Designing a minibinder for a Spartinivicinus DUF5329 protein

Our target is a DUF5329 family protein from Spartinivicinus: MFNLVNKLLLMTTLFSLTIPTFSNSQADIANNESRAWGSEQQEEVAHLLEFVRNSACTMMRNGASHNSLEAAQHILNKYDYFKEDIQTTERFIQLAASRSTLTGKDYQVQCNNQPSVTSRDWLMTELQNFRSNQYQY

We start from this minibinder: MKRSELEKKVASLFPDKIKKRLKSGGYAIDEEVVDSILKENQQEIIDEVYEIADDEDDLDELEEKIVKVYNALT

Predicted starting complex, target first:
């Protein structure tokens, strides 16, 4: 059941069309690293992992509290487990950082004396912040 | 390994041996919550372990794979 076979969701939207004209010959956009689970998404994932690690916030899951280093390591371990099913940063957040799959319970995060938020919302907000700070490169 | 063979091999591991191994793994756990999760989800965890089990796995290797699956699913 939890081996939810998400496998062949192959949306290889080959992105040959970002160049709607074409110059998809051997132009190397066809091999474009930024599209095939590429460097932009990997940079976003690396940022989110570092954001968790450096946050000094507490993650609560399965009845226990984990400091930011333990939380980051847990997310990294889930990322490794699910990586063949993770092709976007949003899927990384969904599969590696959002909830206990067996129980359906969301991870909670508490920073300082603020009310807790779900880990999913916390990381989606940080992803939006990261993207809005990028230039178009 | 056949599914029924896997189930027979791991039947004695749930929940106590798995909980003990999770305690020794360095992460904080709530033992009552872990015990409940293991008991309520034994079959789902075995389903995932079956997909990664090797025919030659002994009980210690199966414990390790169960813990890996537990940590990934919780």
């Amino acid at each position: 059941m939890f081996n939810l076979v998400n496998k062949l969701l192959l949306m290889t939207t080959l992105f040959s069309l970002t160049i709607p004209t074409f110059s998809n010959s051997q132009a190397d956009i066809a091999n474009n690293e930024s599209r095939a689970w590429g460097s932009e998404q990997q940079e976003e994932v690396a940022h989110l992992l570092e954001f968790v690690r450096n946050s000094a916030c507490t993650m609560m899951r399965n009845g226990a509290s984990h400091n930011s280093l333990e939380a980051a390591q847990h997310i990294l371990n889930k990322y490794d487990y699910f990586k063949e099913d993770i092709q976007t940063t949003e899927r990384f957040i969904q599969l590696a950082a959002s909830r206990s799959t067996l129980t359906g319970k969301d991870y909670q995060v508490q920073c300082n004396n603020q009310p807790s938020v779900t880990s999913r919302d916390w990381l989606m907000t940080e992803l939006q912040n990261f993207r809005s700070n990028q230039y178009q490169y | 390994m056949k599914r029924s063979e896997l189930e027979k091999k791991v039947a004695s591991l749930f929940p106590d041996k798995i909980k003990k191994r999770l305690k020794s793994g360095g992460y904080a756990i709530d033992e009552e919550v872990v015990d409940s999760i293991l008991k309520e989800n034994q079959q789902e965890i075995i389903d995932e372990v079956y997909e990664i089990a090797d025919d030659e796995d002994d009980l210690d290797e199966l414990e390790e794979k169960i813990v890996k699956v537990y940590n990934a699913l919780t």

Every structure and binding effect here is a computed prediction, not an experimental finding.

We begin with A28→D, D58→S and T74→S. A28 grazes the target's A64, S65 and H66, D58 has no steady contact, and T74, the binder's last residue, hydrogen-bonds through its backbone to target N62 and Y107. Together the substitutions are expected to weaken binding. S74 bonds to the target's R61, N62 and S100, but D28 only skims H66, and binder D30 leaves target G63. The loss in that binder loop may outweigh the new bonds. The starting design remains the parent, the best so far, on which we build.

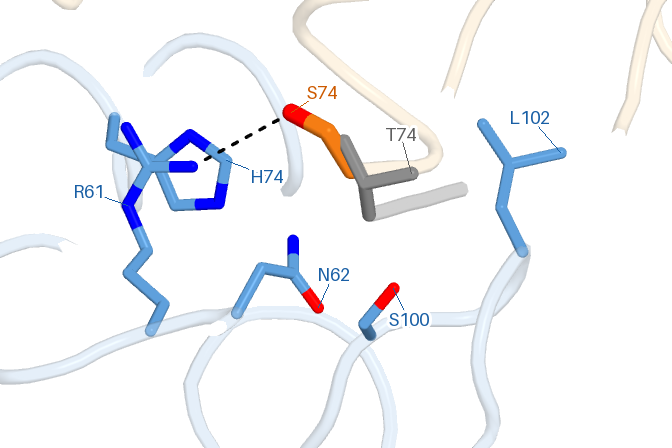
T74→S near target R61, N62 and S100, with the old side chain gray, the new one orange and target residues blue. These views use one predicted model apiece and draw its polar contacts as dashes; the text counts only contacts that most of the models share.

Next come E44→M, I45→L and A72→S. E44 brushes target L102, I45 packs against it, and A72 rests on target Y81 while its backbone bonds to K78. With these adopted, the binder is predicted to hold far more loosely, and no reliable pose emerges. Perhaps the hydrophobic contacts tolerate neither a reshaped side chain nor a hydroxyl, but we cannot separate the effects.

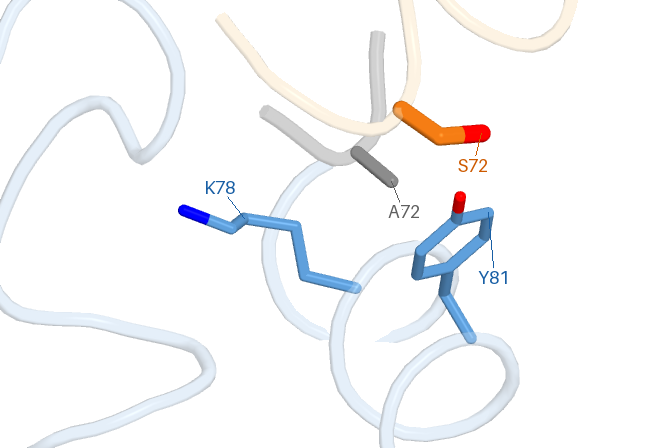
A72→S beside target K78 and Y81.

Now we pair A28→D with V33→I. A28 lightly touches the target's A64 to H66 stretch, and V33 lies against N62. This design's predicted affinity sinks below the parent's. I33 reaches target G63 as well as N62, while binder D30 loses G63. D28 sits close to the target's E70, so repulsion between like charges is a plausible cost.

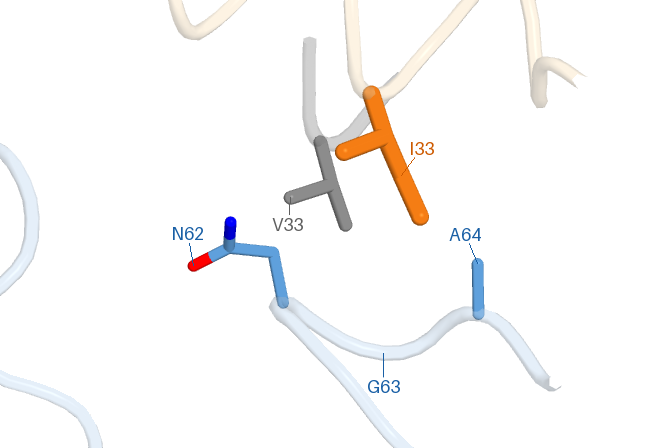
V33→I with target N62, G63 and A64.

Consider A28→M, N41→G and T74→A. Besides the light contact at A28, these involve N41's packing on target L102 and T74's backbone bonds to target N62 and Y107. The combination is expected to weaken binding greatly. There is no trustworthy pose to inspect, though glycine removes a packing side chain and tends to destabilize a helix.

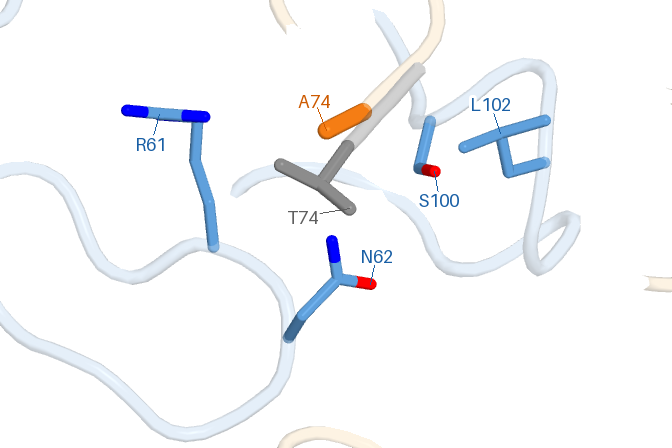
T74→A among target R61, N62, S100 and L102.

We turn to Y27→F, D30→I and D47→K. Y27 hydrogen-bonds to target N77, D30 lies against target G63, and D47 has no lasting partner. In this form the binder is modelled as gripping much more loosely, without a dependable pose. Phenylalanine lacks tyrosine's hydrogen-bonding hydroxyl, which may matter, but either accompanying substitution could be responsible.

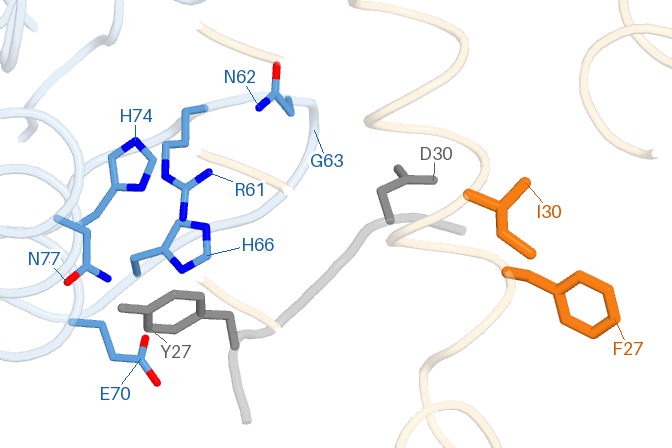
Y27→F and D30→I laid onto the parent's pose, near target G63, H66 and N77.

The next design carries V33→I, E44→R and D60→E. V33 packs against target N62, E44 just reaches target L102, and D60 makes no steady contact. Computed affinity falls below the parent's. I33 keeps N62, R44 now leans on L102, and E60 still finds no partner, so the contacts do not explain the decline.

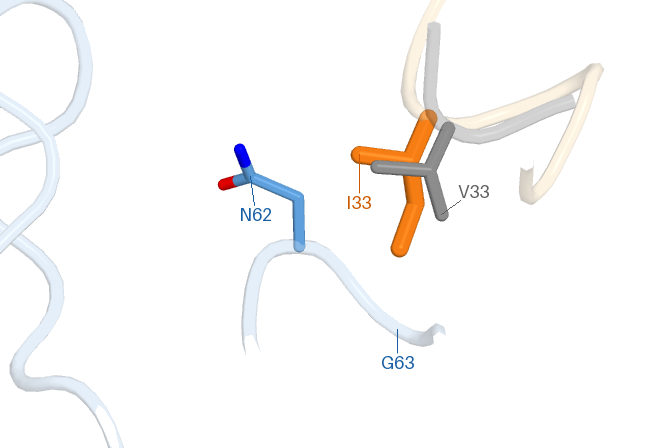
V33→I next to target N62 and G63.

Now take I37→L, L73→F and T74→S. I37 packs against target N62 and T103. L73 lies on target T101 and L102, with backbone bonds to both and to S100, while T74's backbone bonds to N62 and Y107. These substitutions are expected to improve binding, and this design becomes the parent.

F73 keeps leucine's contacts and extends to the target's Y81 and F82. Its ring probably fills the space between that aromatic helix face and the target's loop more completely. L37 keeps only N62, and S74 bonds to R61, N62 and S100. Elsewhere, binder E48 settles against target Y81 and binder Y70 against L102. Phenylalanine is the tempting explanation, since S74 also appeared in a weaker design, but it is not tested alone.

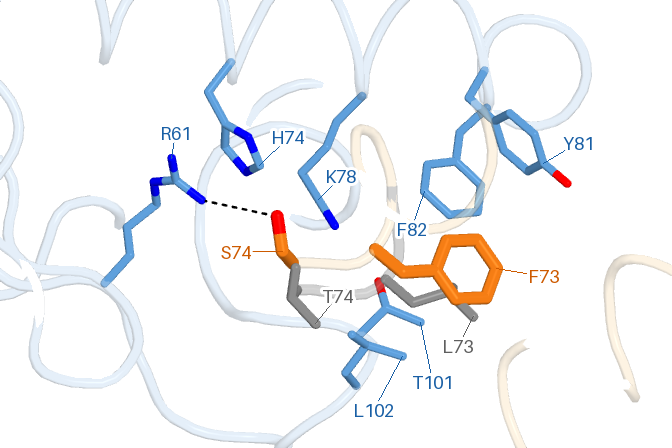
L73→F and T74→S with target R61, Y81, F82, T101 and L102.

On this parent we try E48→K and S74→G. E48 both hydrogen-bonds to and packs against target Y81, and S74 bonds to target R61, N62 and S100. Once these are made, the binder is predicted to bind far more loosely, and it has no convincing pose. Reversing the charge beside Y81 could be costly, as could stripping the terminal hydroxyl and making the tail more flexible.

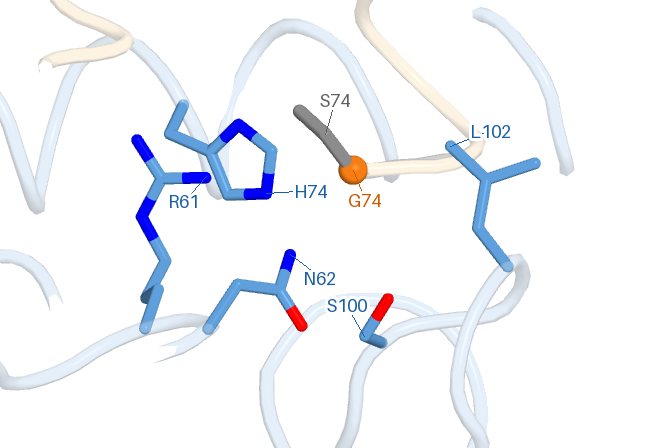
S74→G near target R61, N62 and S100.

Next are E48→L, K68→Q and N71→V. E48 and K68 both lean on target Y81, with E48 adding a hydrogen bond, and N71's backbone bonds to the target's H74. Predicted affinity rises above the parent's, so we carry all three forward.

Q68 stays on Y81, and V71 packs against target N77. Binder A28, D30 and L37 gain contacts with target E70, A64 and T103, respectively. Yet L48 has no steady contact, and S74 lets go of R61. Better packing across the interface may be paying for the lost hydrogen bonds.

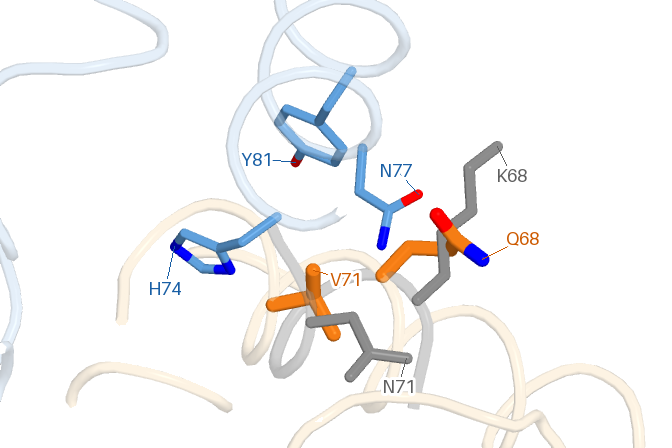
N71→V and K68→Q alongside target H74, N77 and Y81.

We follow with N41→Y and L48→E. N41 rests against target L102, while L48 has no regular partner. The pair is expected to strengthen binding and gives us a new parent. Y41 covers both L102 and T103, and the restored E48 regains its packing and hydrogen bond with Y81. Binder S74 bonds again to target R61 and Y107, though L37 loses T103, Q68 eases off Y81, and A72 loses a contact with F82. A broad ring over the exposed loop and a polar partner for Y81's hydroxyl could each contribute.

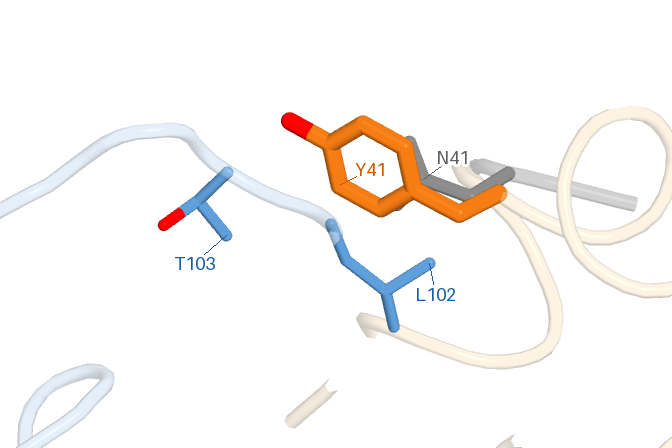
N41→Y beside target L102 and T103.

Now for V33→G and Q68→S. V33 sits against target N62, and Q68 only grazes target Y81. With both adopted, the modelled binder holds more loosely. S68 still grazes Y81, but G33 loses its hold on N62. Binder Y27 bonds to target N77, and I29 replaces A28 against target E70. The likeliest cost is the missing valine, which supplied packing and probably steadied the helix better than glycine.

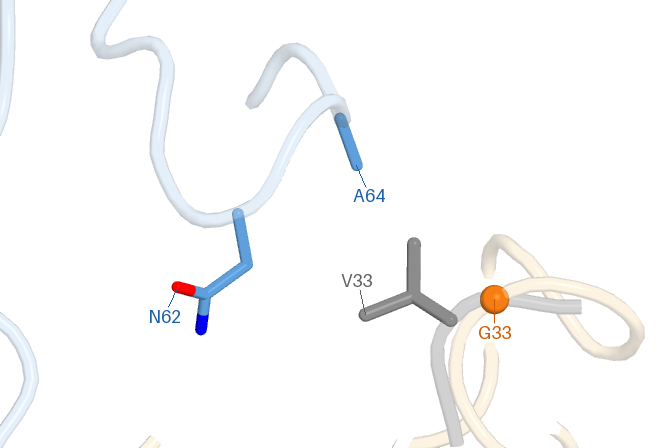
V33→G with target N62 and A64.

Then come V33→I and A72→P. V33 contacts target N62, and A72 lies on target Y81 with a backbone bond to K78. Computed affinity drops far below the parent's. P72 keeps both contacts, but the pose shifts, I33 leaves N62, and binder D30 and V69 lose target A64 and Y81, respectively. Proline cannot donate a backbone hydrogen bond and may distort the end of the helix, although isoleucine at 33 has also accompanied earlier predicted losses.

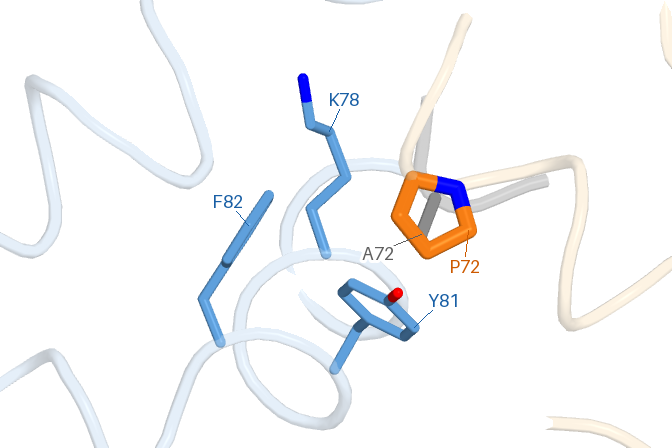
A72→P near target K78, Y81 and F82.

Take A28→N, D30→W and F73→S. A28 packs against target E70, D30 against A64, and F73 against Y81, F82, T101 and L102. The set is expected to weaken binding severely, and no credible pose is found. Serine would leave the ring's hydrophobic space largely empty, while tryptophan might crowd the binder's loop.

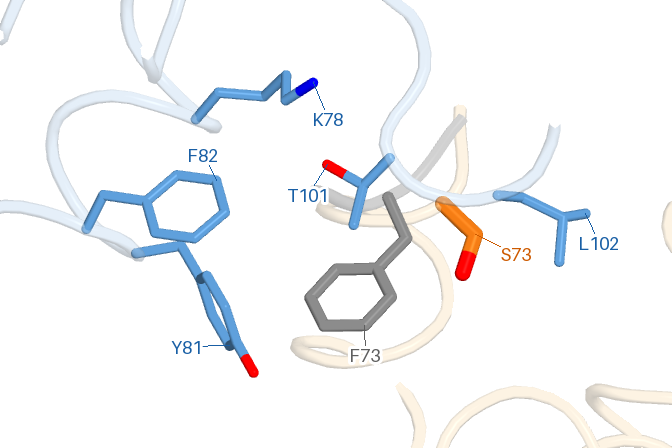
F73→S amid target Y81, F82, T101 and L102.

Next we combine Y27→H and F73→V. Y27 skims target N77, while F73 bridges the target's aromatic pair and its T101 and L102. After these changes the binder is predicted to attach far more loosely. H27 still skims N77. V73 keeps the backbone bonds and loop packing but reaches neither Y81 nor F82, and binder V33, Y70 and S74 lose target N62, L102 and R61, respectively. This suggests that the backbone bonds need a side chain long enough to brace them.

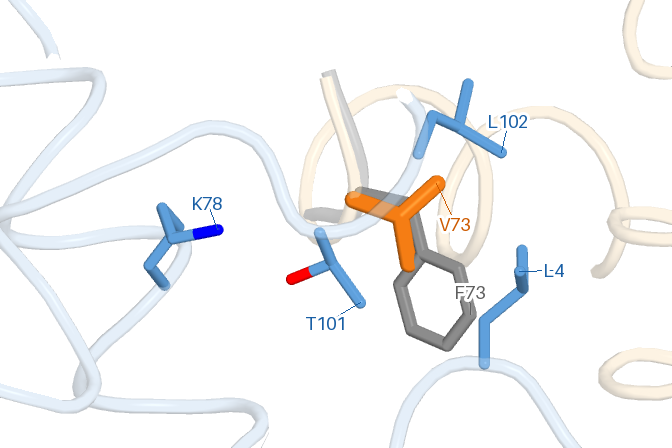
F73→V, with the parent laid onto the new pose, near target K78, T101 and L102.

Here we have E48→G, V71→M and A72→G. E48 and A72 both pack against target Y81, E48 also bonds to it, and V71 rests on target N77. Predicted affinity sinks below the parent's. G48 has no steady contact, G72 keeps only its backbone bond to K78, and M71 merely brushes the target's H74, N77 and K78. S74 loses R61, although binder A28 gains a backbone bond to it and L37 meets target L102. Thinner packing on the target's helix probably contributes, as may placing glycines in the binder's helices.

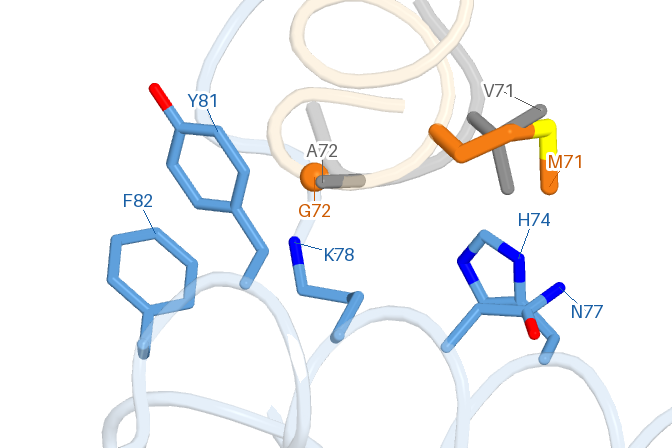
A72→G and V71→M along target H74, N77, K78 and Y81.

Now consider Y27→H, V69→T and F73→W. Y27 lightly touches target N77, V69 packs against Y81, and F73 spans Y81, F82, T101 and L102. These are expected to weaken binding sharply. H27 changes little, T69 only grazes Y81, and W73 misses F82 while keeping the other contacts. Binder V33 leaves target N62, and L37 gains L102. Tryptophan may be too bulky to seat like phenylalanine, and threonine may be too polar, though H27, shared with the V73 design, cannot be cleared.

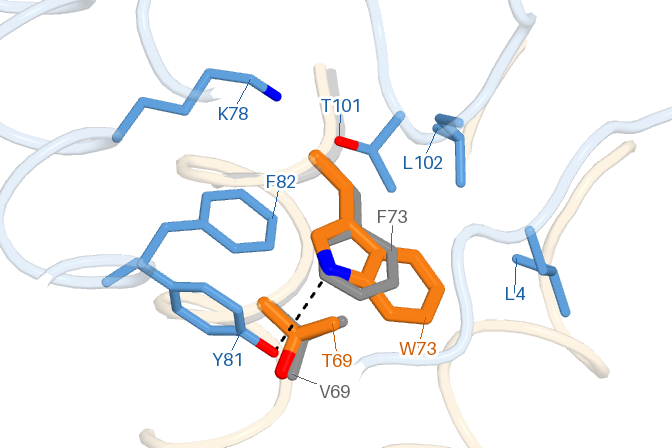
F73→W and V69→T, with the parent laid onto the new pose, near target Y81, F82, T101 and L102.

The best design overall carries I37→L, N41→Y, K68→Q, N71→V, L73→F and T74→S. It is predicted to bind far better than the start, with a confidently modelled interface: MKRSELEKKVASLFPDKIKKRLKSGGYAIDEEVVDSLLKEYQQEIIDEVYEIADDEDDLDELEEKIVQVYVAFS

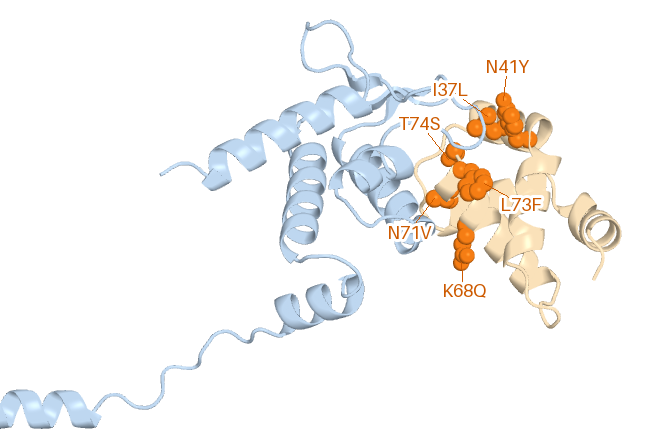
The final complex, with the target pale blue, the binder pale orange and side chains that differ from the start as orange spheres.

So what does this target want? The predictions favor an anchor at the binder's C-terminal end. Phenylalanine at 73 fits between the target's Y81 and F82 and its T101 and L102, while the backbone bonds to that loop. Serine at 74 offers a small polar partner for target R61, with backbone bonds to N62, S100 and Y107.

Around that anchor, they favor compact nonpolar side chains on the target's helix, V69 and A72 against Y81 and V71 against N77, with E48 hydrogen-bonding to Y81. Leucine at 48 is tolerated, so that bond appears dispensable. Binder Y41, I45 and Y70 cover target L102 with hydrophobic surface, V33 and L37 rest on target N62, and binder A28 and D30 meet target E70 and A64.

The predictions argue against a much smaller or larger side chain at 73, glycine or proline at helical contact positions, isoleucine at 33, and a negative charge at 28 near the target's E70. Because every design changes several residues at once, these preferences remain inferences from combinations.